The target is the regulatory phage protein Cox, with this sequence: MIKSDHTGQYPVDAVTIEKFSELIGKTDEAVRLMIKREKLPVVDFKDPNKPNSRVSETWIYLPEFNRIVQEAYFNRPAEERDAWLKWLGL

The starting design is a 64-residue minibinder: SAESLRLFLDFNIDIYARTPRQRAKLERVKQRLLDAYAESGGKIDPDPLRGLLLFAIAYVVEND

Here is the predicted structure of the unmutated complex.
């Protein structure tokens, strides 16, 4: 488990759809489909300089994405986790 | 792709490594993962390698 909490700013901890697509090697359309199917943790931003705007921008919230992936690995049997650590040199 | 995998690994190490010791450990993990992908000729699914880095990050941050 990561000990640190959200000491960073939300905008720093989230990435655009385009950046996320580059990181995971998928197209922007594939990522948008994952968002539409509620498979990715997102945050919506409104421009604080336009409080009456109905337009928001969707970003992927990396801490929650990373936590979900990490949890899947930590849920594996201890023998597998120990083997991974040894193989990784940890 | 190899480029996409490397970008993912670098991006997350830059975000989460807090000390030079943690970074050194995670850079070695990164190189091992990239070497494994290259040894497969790029034929294995890189998504498990991404997951293993995230796993390694959590472990290193917790224990180092």
């Amino acid at each position: 488990m990561i000990k640190s909490d959200h000491t960073g700013q939300y905008p720093v901890d989230a990435v655009t759809i385009e950046k996320f697509s580059e990181l995971i090697g998928k197209t922007d359309e594939a990522v948008r489909l994952m968002i539409k199917r509620e498979k990715l943790p997102v945050v919506d931003f409104k421009d604080p300089n336009k409080p009456n705007s109905r337009v928001s921008e969707t970003w992927i919230y990396l801490p929650e994405f990373n936590r979900i992936v990490q949890e899947a690995y930590f849920n594996r049997p201890a023998e597998e986790r120990d083997a991974w650590l040894k193989w990784l040199g940890l | 792709s190899a480029e996409s995998l490397r970008l993912f690994l670098d991006f997350n190490i830059d975000i989460y490594a807090r000390t030079p010791r943690q970074r050194a450990k995670l850079e070695r993990v990164k190189q091992r993962l990239l070497d494994a992908y290259a040894e497969s000729g790029g034929k294995i699914d890189p998504d498990p390698l991404r997951g293993l880095l995230l796993f390694a990050i959590a472990y290193v941050v917790e224990n180092d």

The site on Cox is mostly helical. The binder's first helix lies against the target around Leu23 and Asn66, its second meets target Trp87, Leu88 and Leu90, and its third runs past target Val69, Tyr73, Phe74 and Trp84. Every structure and effect here is computed, and none has been confirmed by experiment.

Each step makes two substitutions in the baseline, the best binder so far, and they are carried forward only if the variant improves on it.

Step 1. Do Phe11 to Ser and Arg18 to Ser strengthen or weaken the complex with the target?

Result: They are predicted to weaken it greatly. In the baseline, Phe11 on the first helix rests against target Val15, Lys19, Leu23 and Leu62, while the binder's loop residue Arg18 has no lasting contact. The variant cannot be placed reliably on Cox, probably because a small, polar serine cannot cover the surface that the ring covers.

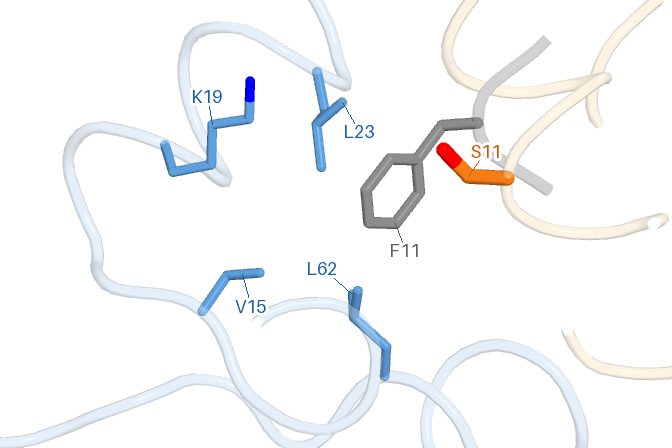
Phe11 to Ser beside target Val15, Lys19, Leu23 and Leu62, with the old side chain in gray, the new one in orange and target residues in blue. In every panel, a dashed line is a polar contact in that particular model; some don't hold up in repeat predictions, and the text doesn't count them.

Step 2. Is binding diminished when Phe11 to Ser comes with Gly51 to Val?

Result: Yes, predicted binding is sharply diminished. Gly51, on the third helix, only grazes target Val69 and Tyr73. No dependable arrangement emerges to show what valine does there, but a second large loss involving Ser11 adds to the suspicion that the ring matters.

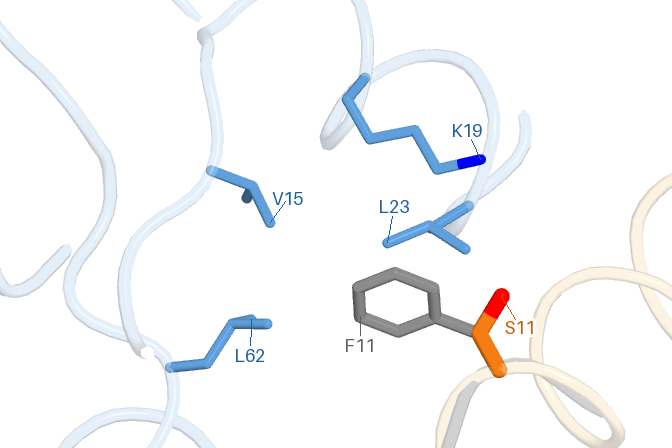
Phe11 to Ser, with the variant laid onto the baseline's pose, near target Val15, Lys19, Leu23 and Leu62.

Step 3. How would you summarise the consequence of Ala36 to Leu with Arg50 to Leu?

Result: Much reduced binding is predicted, with no clear docking position. Ala36 on the second helix sits against target Trp87. Arg50 on the third lies along target Ile24 and hydrogen-bonds to the backbone of target Leu23. Leucine's side chain cannot make that bond, and at position 36 it may be too bulky, so either substitution could be responsible.

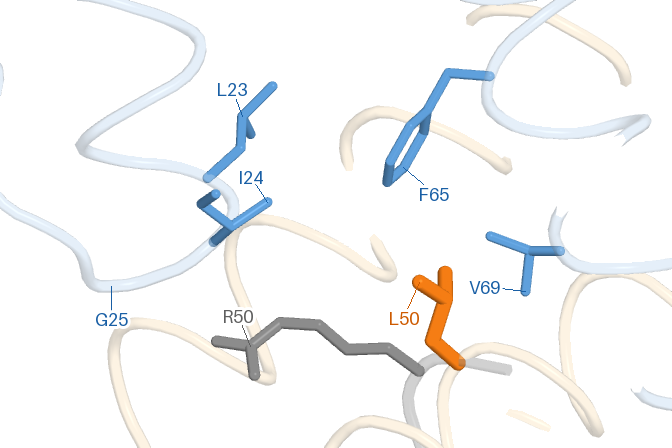
Arg50 to Leu near target Leu23, Ile24, Gly25, Phe65 and Val69.

Step 4. Suppose Arg18 to Ser and Leu54 to Ile are introduced. What happens to binding?

Result: Little change is expected, and the baseline stays. Leu54 on the third helix touches target Asn66 and Val69, and its backbone hydrogen-bonds to target Gln70. Isoleucine packs against the same residues without that bond. Elsewhere, binder Tyr16 gains contact with target Ile2, while binder Ser4 loses its bonds to the backbone of target Glu22 and Gly25. Ser18 makes no lasting contact, and its apparent harmlessness here points to Phe11 as the cause in step 1.

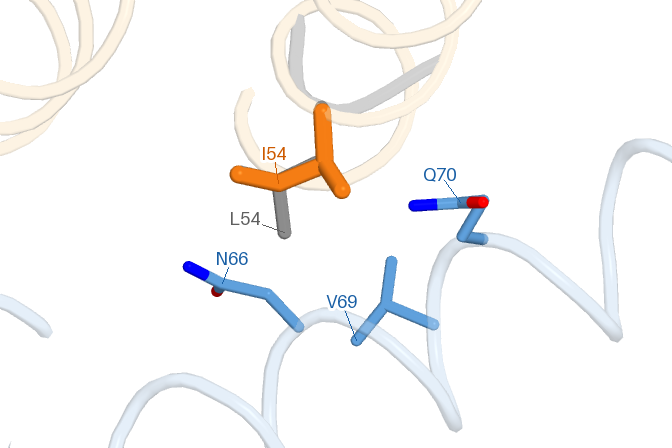
Leu54 to Ile beside target Asn66, Val69 and Gln70.

Step 5. Is the variant with Arg32 to Phe and Leu54 to Phe worse at binding than the baseline?

Result: Yes, it is predicted to be far worse, and its placement is uncertain. Arg32 on the second helix leans on target Trp87 and Leu88 and hydrogen-bonds to the Trp87 backbone. A phenyl ring cannot supply that bond, and another at position 54 may crowd the space beside target Asn66 and Val69.

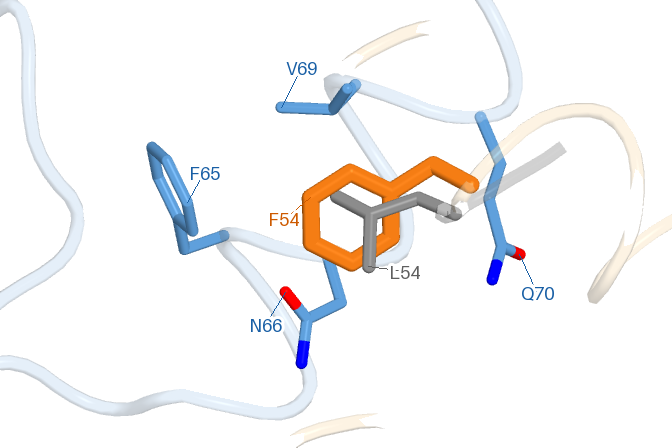
Leu54 to Phe among target Phe65, Asn66, Val69 and Gln70.

Step 6. Do Ser4 to Tyr and Leu52 to Tyr strengthen or weaken the complex?

Result: They weaken it severely in the prediction, leaving no trustworthy pose. Ser4 on the first helix hydrogen-bonds to the target backbone at Glu22, Leu23 and Gly25, and Leu52 on the third nestles against target Tyr73 and Trp84. Tyrosine holds its hydroxyl much farther out than serine does, and may be too large for either position.

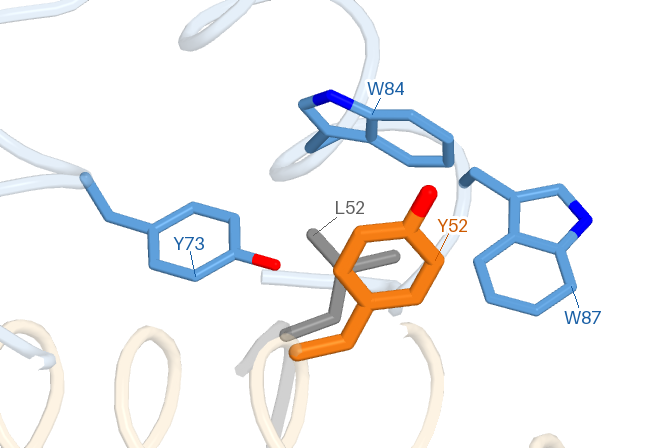
Leu52 to Tyr beside target Tyr73, Trp84 and Trp87.

Step 7. Is binding diminished in the variant with Ile15 to Val and Val29 to Arg?

Result: Yes, modelled binding falls steeply, and the binder finds no settled position. Ile15 on the first helix has no consistent target contact, whereas Val29 on the second meets target Leu88 and Leu90. Putting a long, charged side chain against those leucines is the likelier problem.

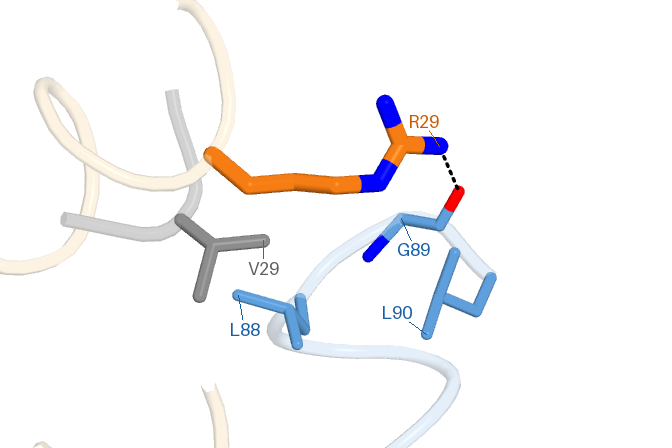
Val29 to Arg near target Leu88, Gly89 and Leu90.

Step 8. What, in brief, is the consequence of Phe11 to Gln with Leu52 to Phe?

Result: Greatly reduced binding is predicted, without a reliable model of the complex. Glutamine is longer than serine but still polar, and probably a poor replacement for the ring beside target Val15, Leu23 and Leu62. Phenylalanine at position 52 may also fit badly against target Tyr73 and Trp84.

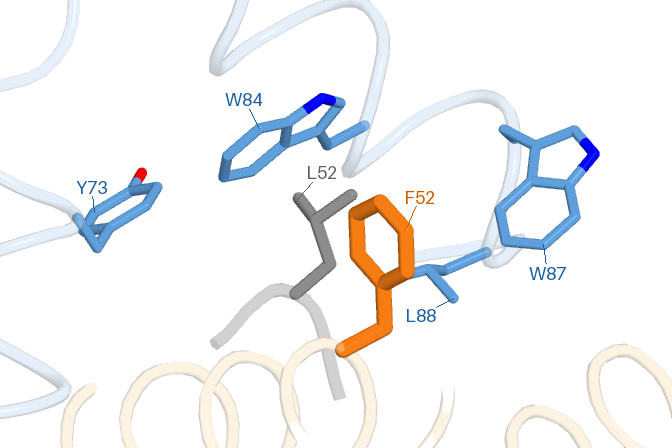
Leu52 to Phe among target Tyr73, Trp84, Trp87 and Leu88.

Step 9. Suppose the third helix receives Asp47 to His and Glu62 to His. What happens to binding?

Result: It is expected to weaken greatly. Asp47 brushes target Ile24, and His47 brushes target Tyr73 instead. Binder position 62 has no stable contact before or after. These contacts do not explain the loss, though removing negative charges could affect the helix or longer-range electrostatics.

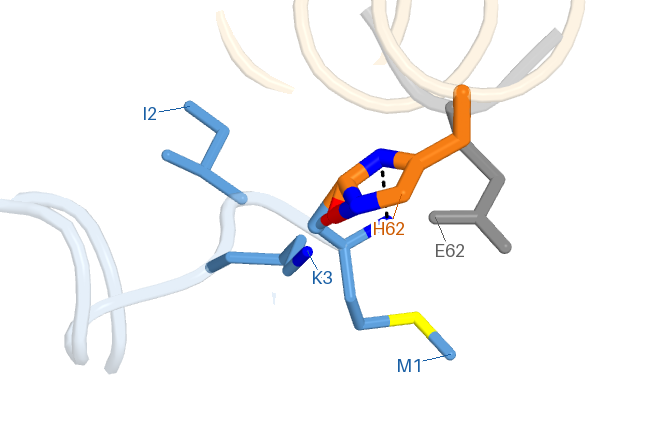
Glu62 to His with target Met1, Ile2 and Lys3.

Step 10. Is the variant with Phe8 to Tyr and Leu54 to Met worse at binding than the baseline?

Result: Yes, it is computed to be much worse, and no convincing pose appears. Phe8 on the first helix contacts target Leu23, where an added hydroxyl could be costly to bury. Methionine keeps position 54 hydrophobic, but is more flexible than leucine and may sit less snugly by target Val69.

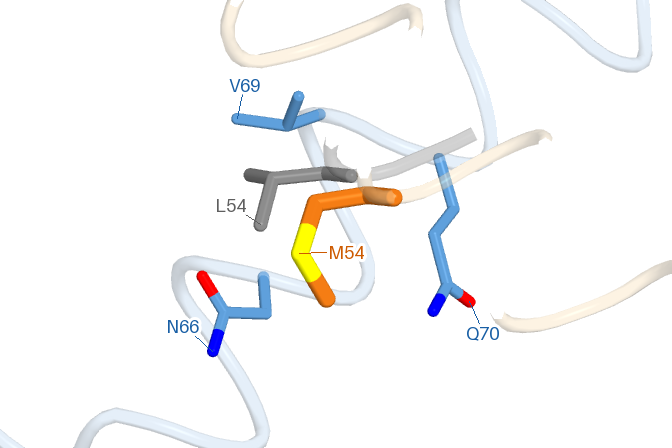
Leu54 to Met beside target Asn66, Val69 and Gln70.

Step 11. Do Asn12 to Gln and Gly51 to His strengthen or weaken the complex?

Result: They are predicted to strengthen it, and both enter the baseline. Gln12 on the first helix keeps the hydrogen bond that asparagine makes to target Asn66. His51 lays a ring against target Val69 and Tyr73, which glycine hardly reaches. Binder Phe8 also gains contact with target Phe65, while the backbone of binder Pro48 loses its bond to target Tyr73. The extra packing plausibly helps, but neither substitution is tested alone.

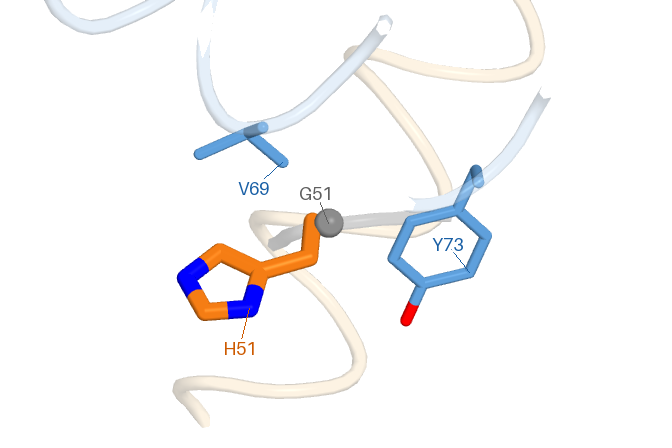
Gly51 to His beside target Val69 and Tyr73.

Step 12. Is binding diminished in the variant with Leu52 to Met and Phe55 to Tyr?

Result: Yes, predicted binding is heavily diminished. Position 52 trades target Tyr73 and Trp84 for Trp87 and Leu88. On the same helix, Tyr55 keeps phenylalanine's contacts with target Tyr73, Phe74, Arg81, Trp84 and Leu85. The cost may come from methionine's shifted packing or from a hydroxyl in that largely nonpolar pocket.

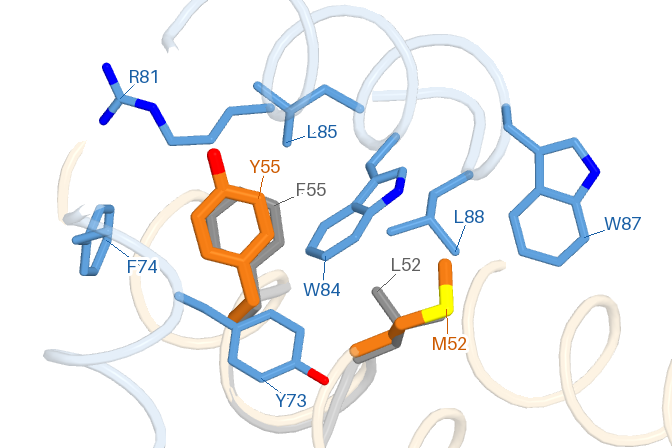
Phe55 to Tyr and Leu52 to Met among target Tyr73, Phe74, Arg81, Trp84, Leu85, Trp87 and Leu88.

Step 13. How would you sum up the effect of Ser4 to Thr with Leu54 to Lys?

Result: Far weaker binding is predicted, with the binder's position unresolved. In this baseline Ser4 only skims target Glu22, Leu23 and Gly25, while Leu54 remains against target Asn66 and Val69. Burying lysine's charge there seems the greater liability, although threonine may contribute.

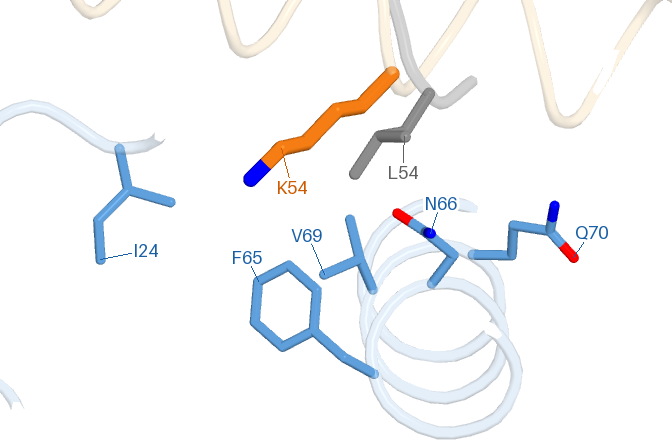
Leu54 to Lys near target Ile24, Phe65, Asn66, Val69 and Gln70.

Step 14. Suppose Arg18 to Tyr and Leu33 to Phe are introduced. What happens to binding?

Result: It is expected to drop sharply, and the complex cannot be modelled with confidence. Arg18 has no regular partner on the target, but Leu33 on the second helix fits against target Trp87 and Leu88. Phenylalanine is also hydrophobic, so any trouble there is probably one of size and shape.

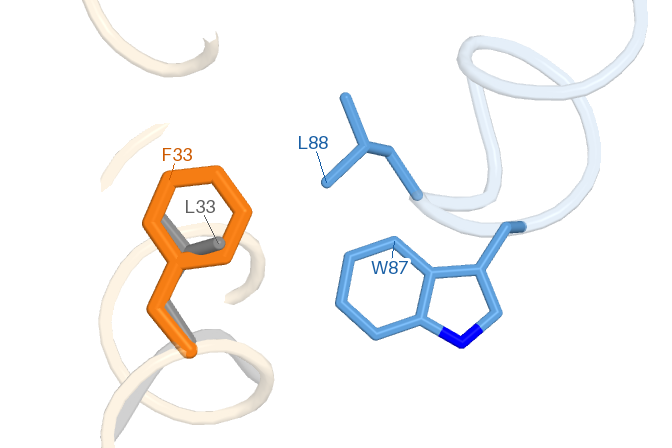
Leu33 to Phe beside target Trp87 and Leu88.

Step 15. Is the variant with Val29 to Arg and Arg32 to Ile worse at binding than the baseline?

Result: Yes, far worse in the prediction, with no secure placement. Arg32 makes only glancing contact with target Trp87 in this baseline, while Val29 still meets target Leu88 and Leu90. As in step 7, the likely difficulty is a charge facing that hydrophobic patch.

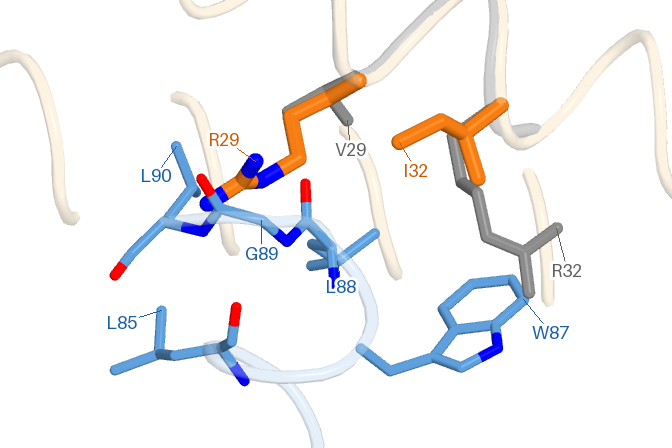
Val29 to Arg and Arg32 to Ile, with the variant laid onto the baseline's pose, near target Leu85, Trp87, Leu88, Gly89 and Leu90.

Step 16. Do Arg50 to Tyr and Ala56 to Lys strengthen or weaken the complex?

Result: They greatly weaken the modelled complex and leave its geometry in doubt. Arg50 here hydrogen-bonds to the backbone of target Leu23 and Ile24, which tyrosine is unlikely to reproduce. Ala56, also on the third helix, lies just within reach of target Leu88 and Leu90, probably poor company for a lysine.

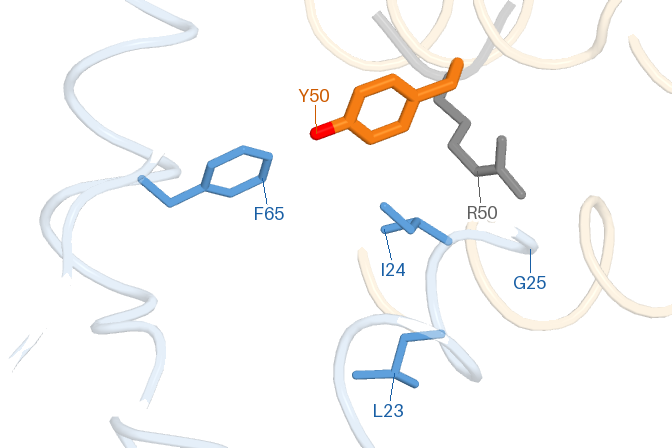
Arg50 to Tyr near target Leu23, Ile24, Gly25 and Phe65.

Step 17. Is binding diminished in the variant with Leu7 to Val and Tyr59 to His?

Result: Yes, predicted binding is diminished, though less drastically than in step 16. Leu7 on the first helix rests on target Glu22 and Leu23, which the shorter valine scarcely reaches, and binder Phe8 loses contact with target Ile24 and Phe65. His59 on the third helix retains tyrosine's partners, target Leu85 and Leu90. Looser packing along the first helix may explain the loss, though the smaller ring could contribute.

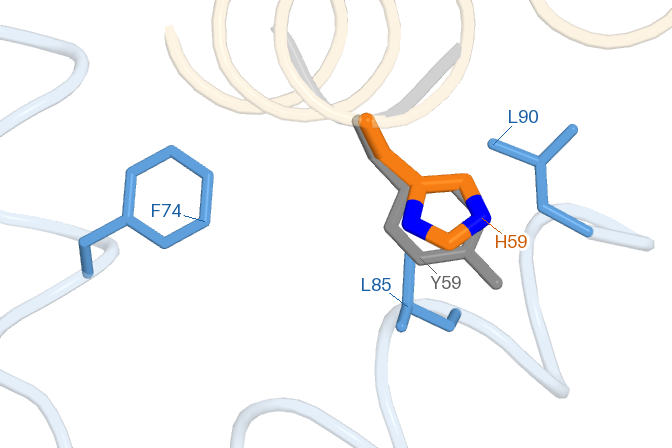
Tyr59 to His beside target Phe74, Leu85 and Leu90.

Step 18. How would you summarise the consequence of Pro48 to His with His51 to Gly?

Result: Greatly enhanced binding is predicted, and this variant becomes the baseline. Pro48, early in the third helix, hardly meets target Tyr73. His48 hydrogen-bonds to that tyrosine through both backbone and side chain, and packs against it and target Trp84. Position 51 returns to glycine, giving up close contact with target Val69 and Tyr73. Histidine seems to engage this aromatic patch better from position 48, although the paired substitutions cannot be credited separately.

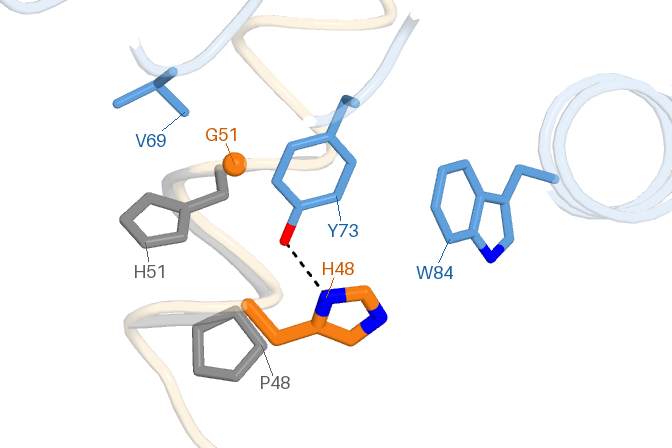
Pro48 to His and His51 to Gly beside target Val69, Tyr73 and Trp84.

Step 19. Suppose Leu52 to Val and Ala56 to Val are introduced. What happens to binding?

Result: It is expected to weaken greatly, so neither is kept. Val52 still meets target Tyr73 and Trp84 but loses leucine's contact with target Trp87. Val56 presses on target Leu90, which alanine only grazes, and binder Ala58 loses contact with target Gln70. Shorter reach at position 52 may matter, as may valine's branching near the backbone, which tends to suit helices poorly.

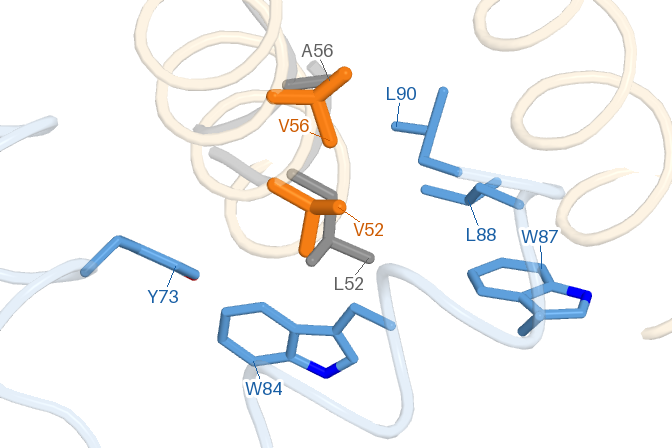
Leu52 to Val and Ala56 to Val among target Tyr73, Trp84, Trp87, Leu88 and Leu90.

The best design overall comes from step 18: SAESLRLFLDFQIDIYARTPRQRAKLERVKQRLLDAYAESGGKIDPDHLRGLLLFAIAYVVEND

It differs from the start by Asn12 to Gln and Pro48 to His. Its predicted binding is far better, and its interface is modelled with confidence.

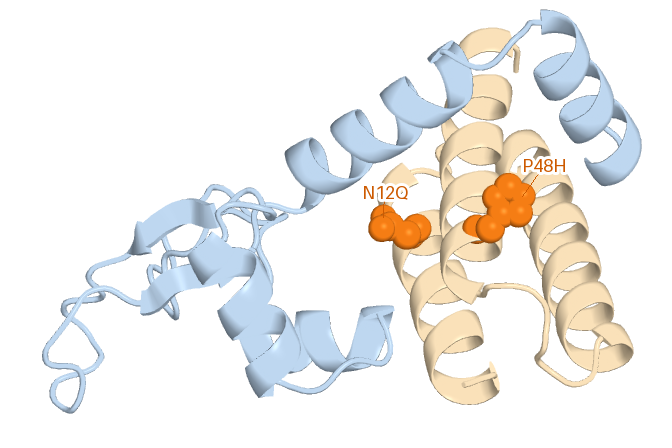
The whole final complex, with the target in pale blue, the binder in pale orange and the substituted side chains, Gln12 and His48, as orange spheres.

So what does Cox want from a binder? Because the substitutions come in pairs, lessons about single positions are inferences. On the binder's third helix, the predictions favor histidine at 48, with glycine at 51, to bond with target Tyr73 and pack against Trp84. They favor leucine at 52 and phenylalanine at 55 against the same aromatic patch, and leucine or isoleucine at 54 beside target Val69.

On the first helix, they favor hydrophobic Leu7, Phe8 and Phe11 around target Leu23, and on the second, aliphatic Val29 and Leu33 around target Leu88. Hydrogen bonds complete the modelled interface, from binder Gln12 and Tyr16 to target Asn66, and from binder Arg32 and Arg50 to the target backbone.

The predictions argue against polar replacements for binder Phe11, positive charges at 29, 54 or 56, and the loss of Arg50. Even conservative changes call for care, since every variant that replaces binder Leu52, whether with a larger, smaller or more flexible side chain, is predicted to bind far worse.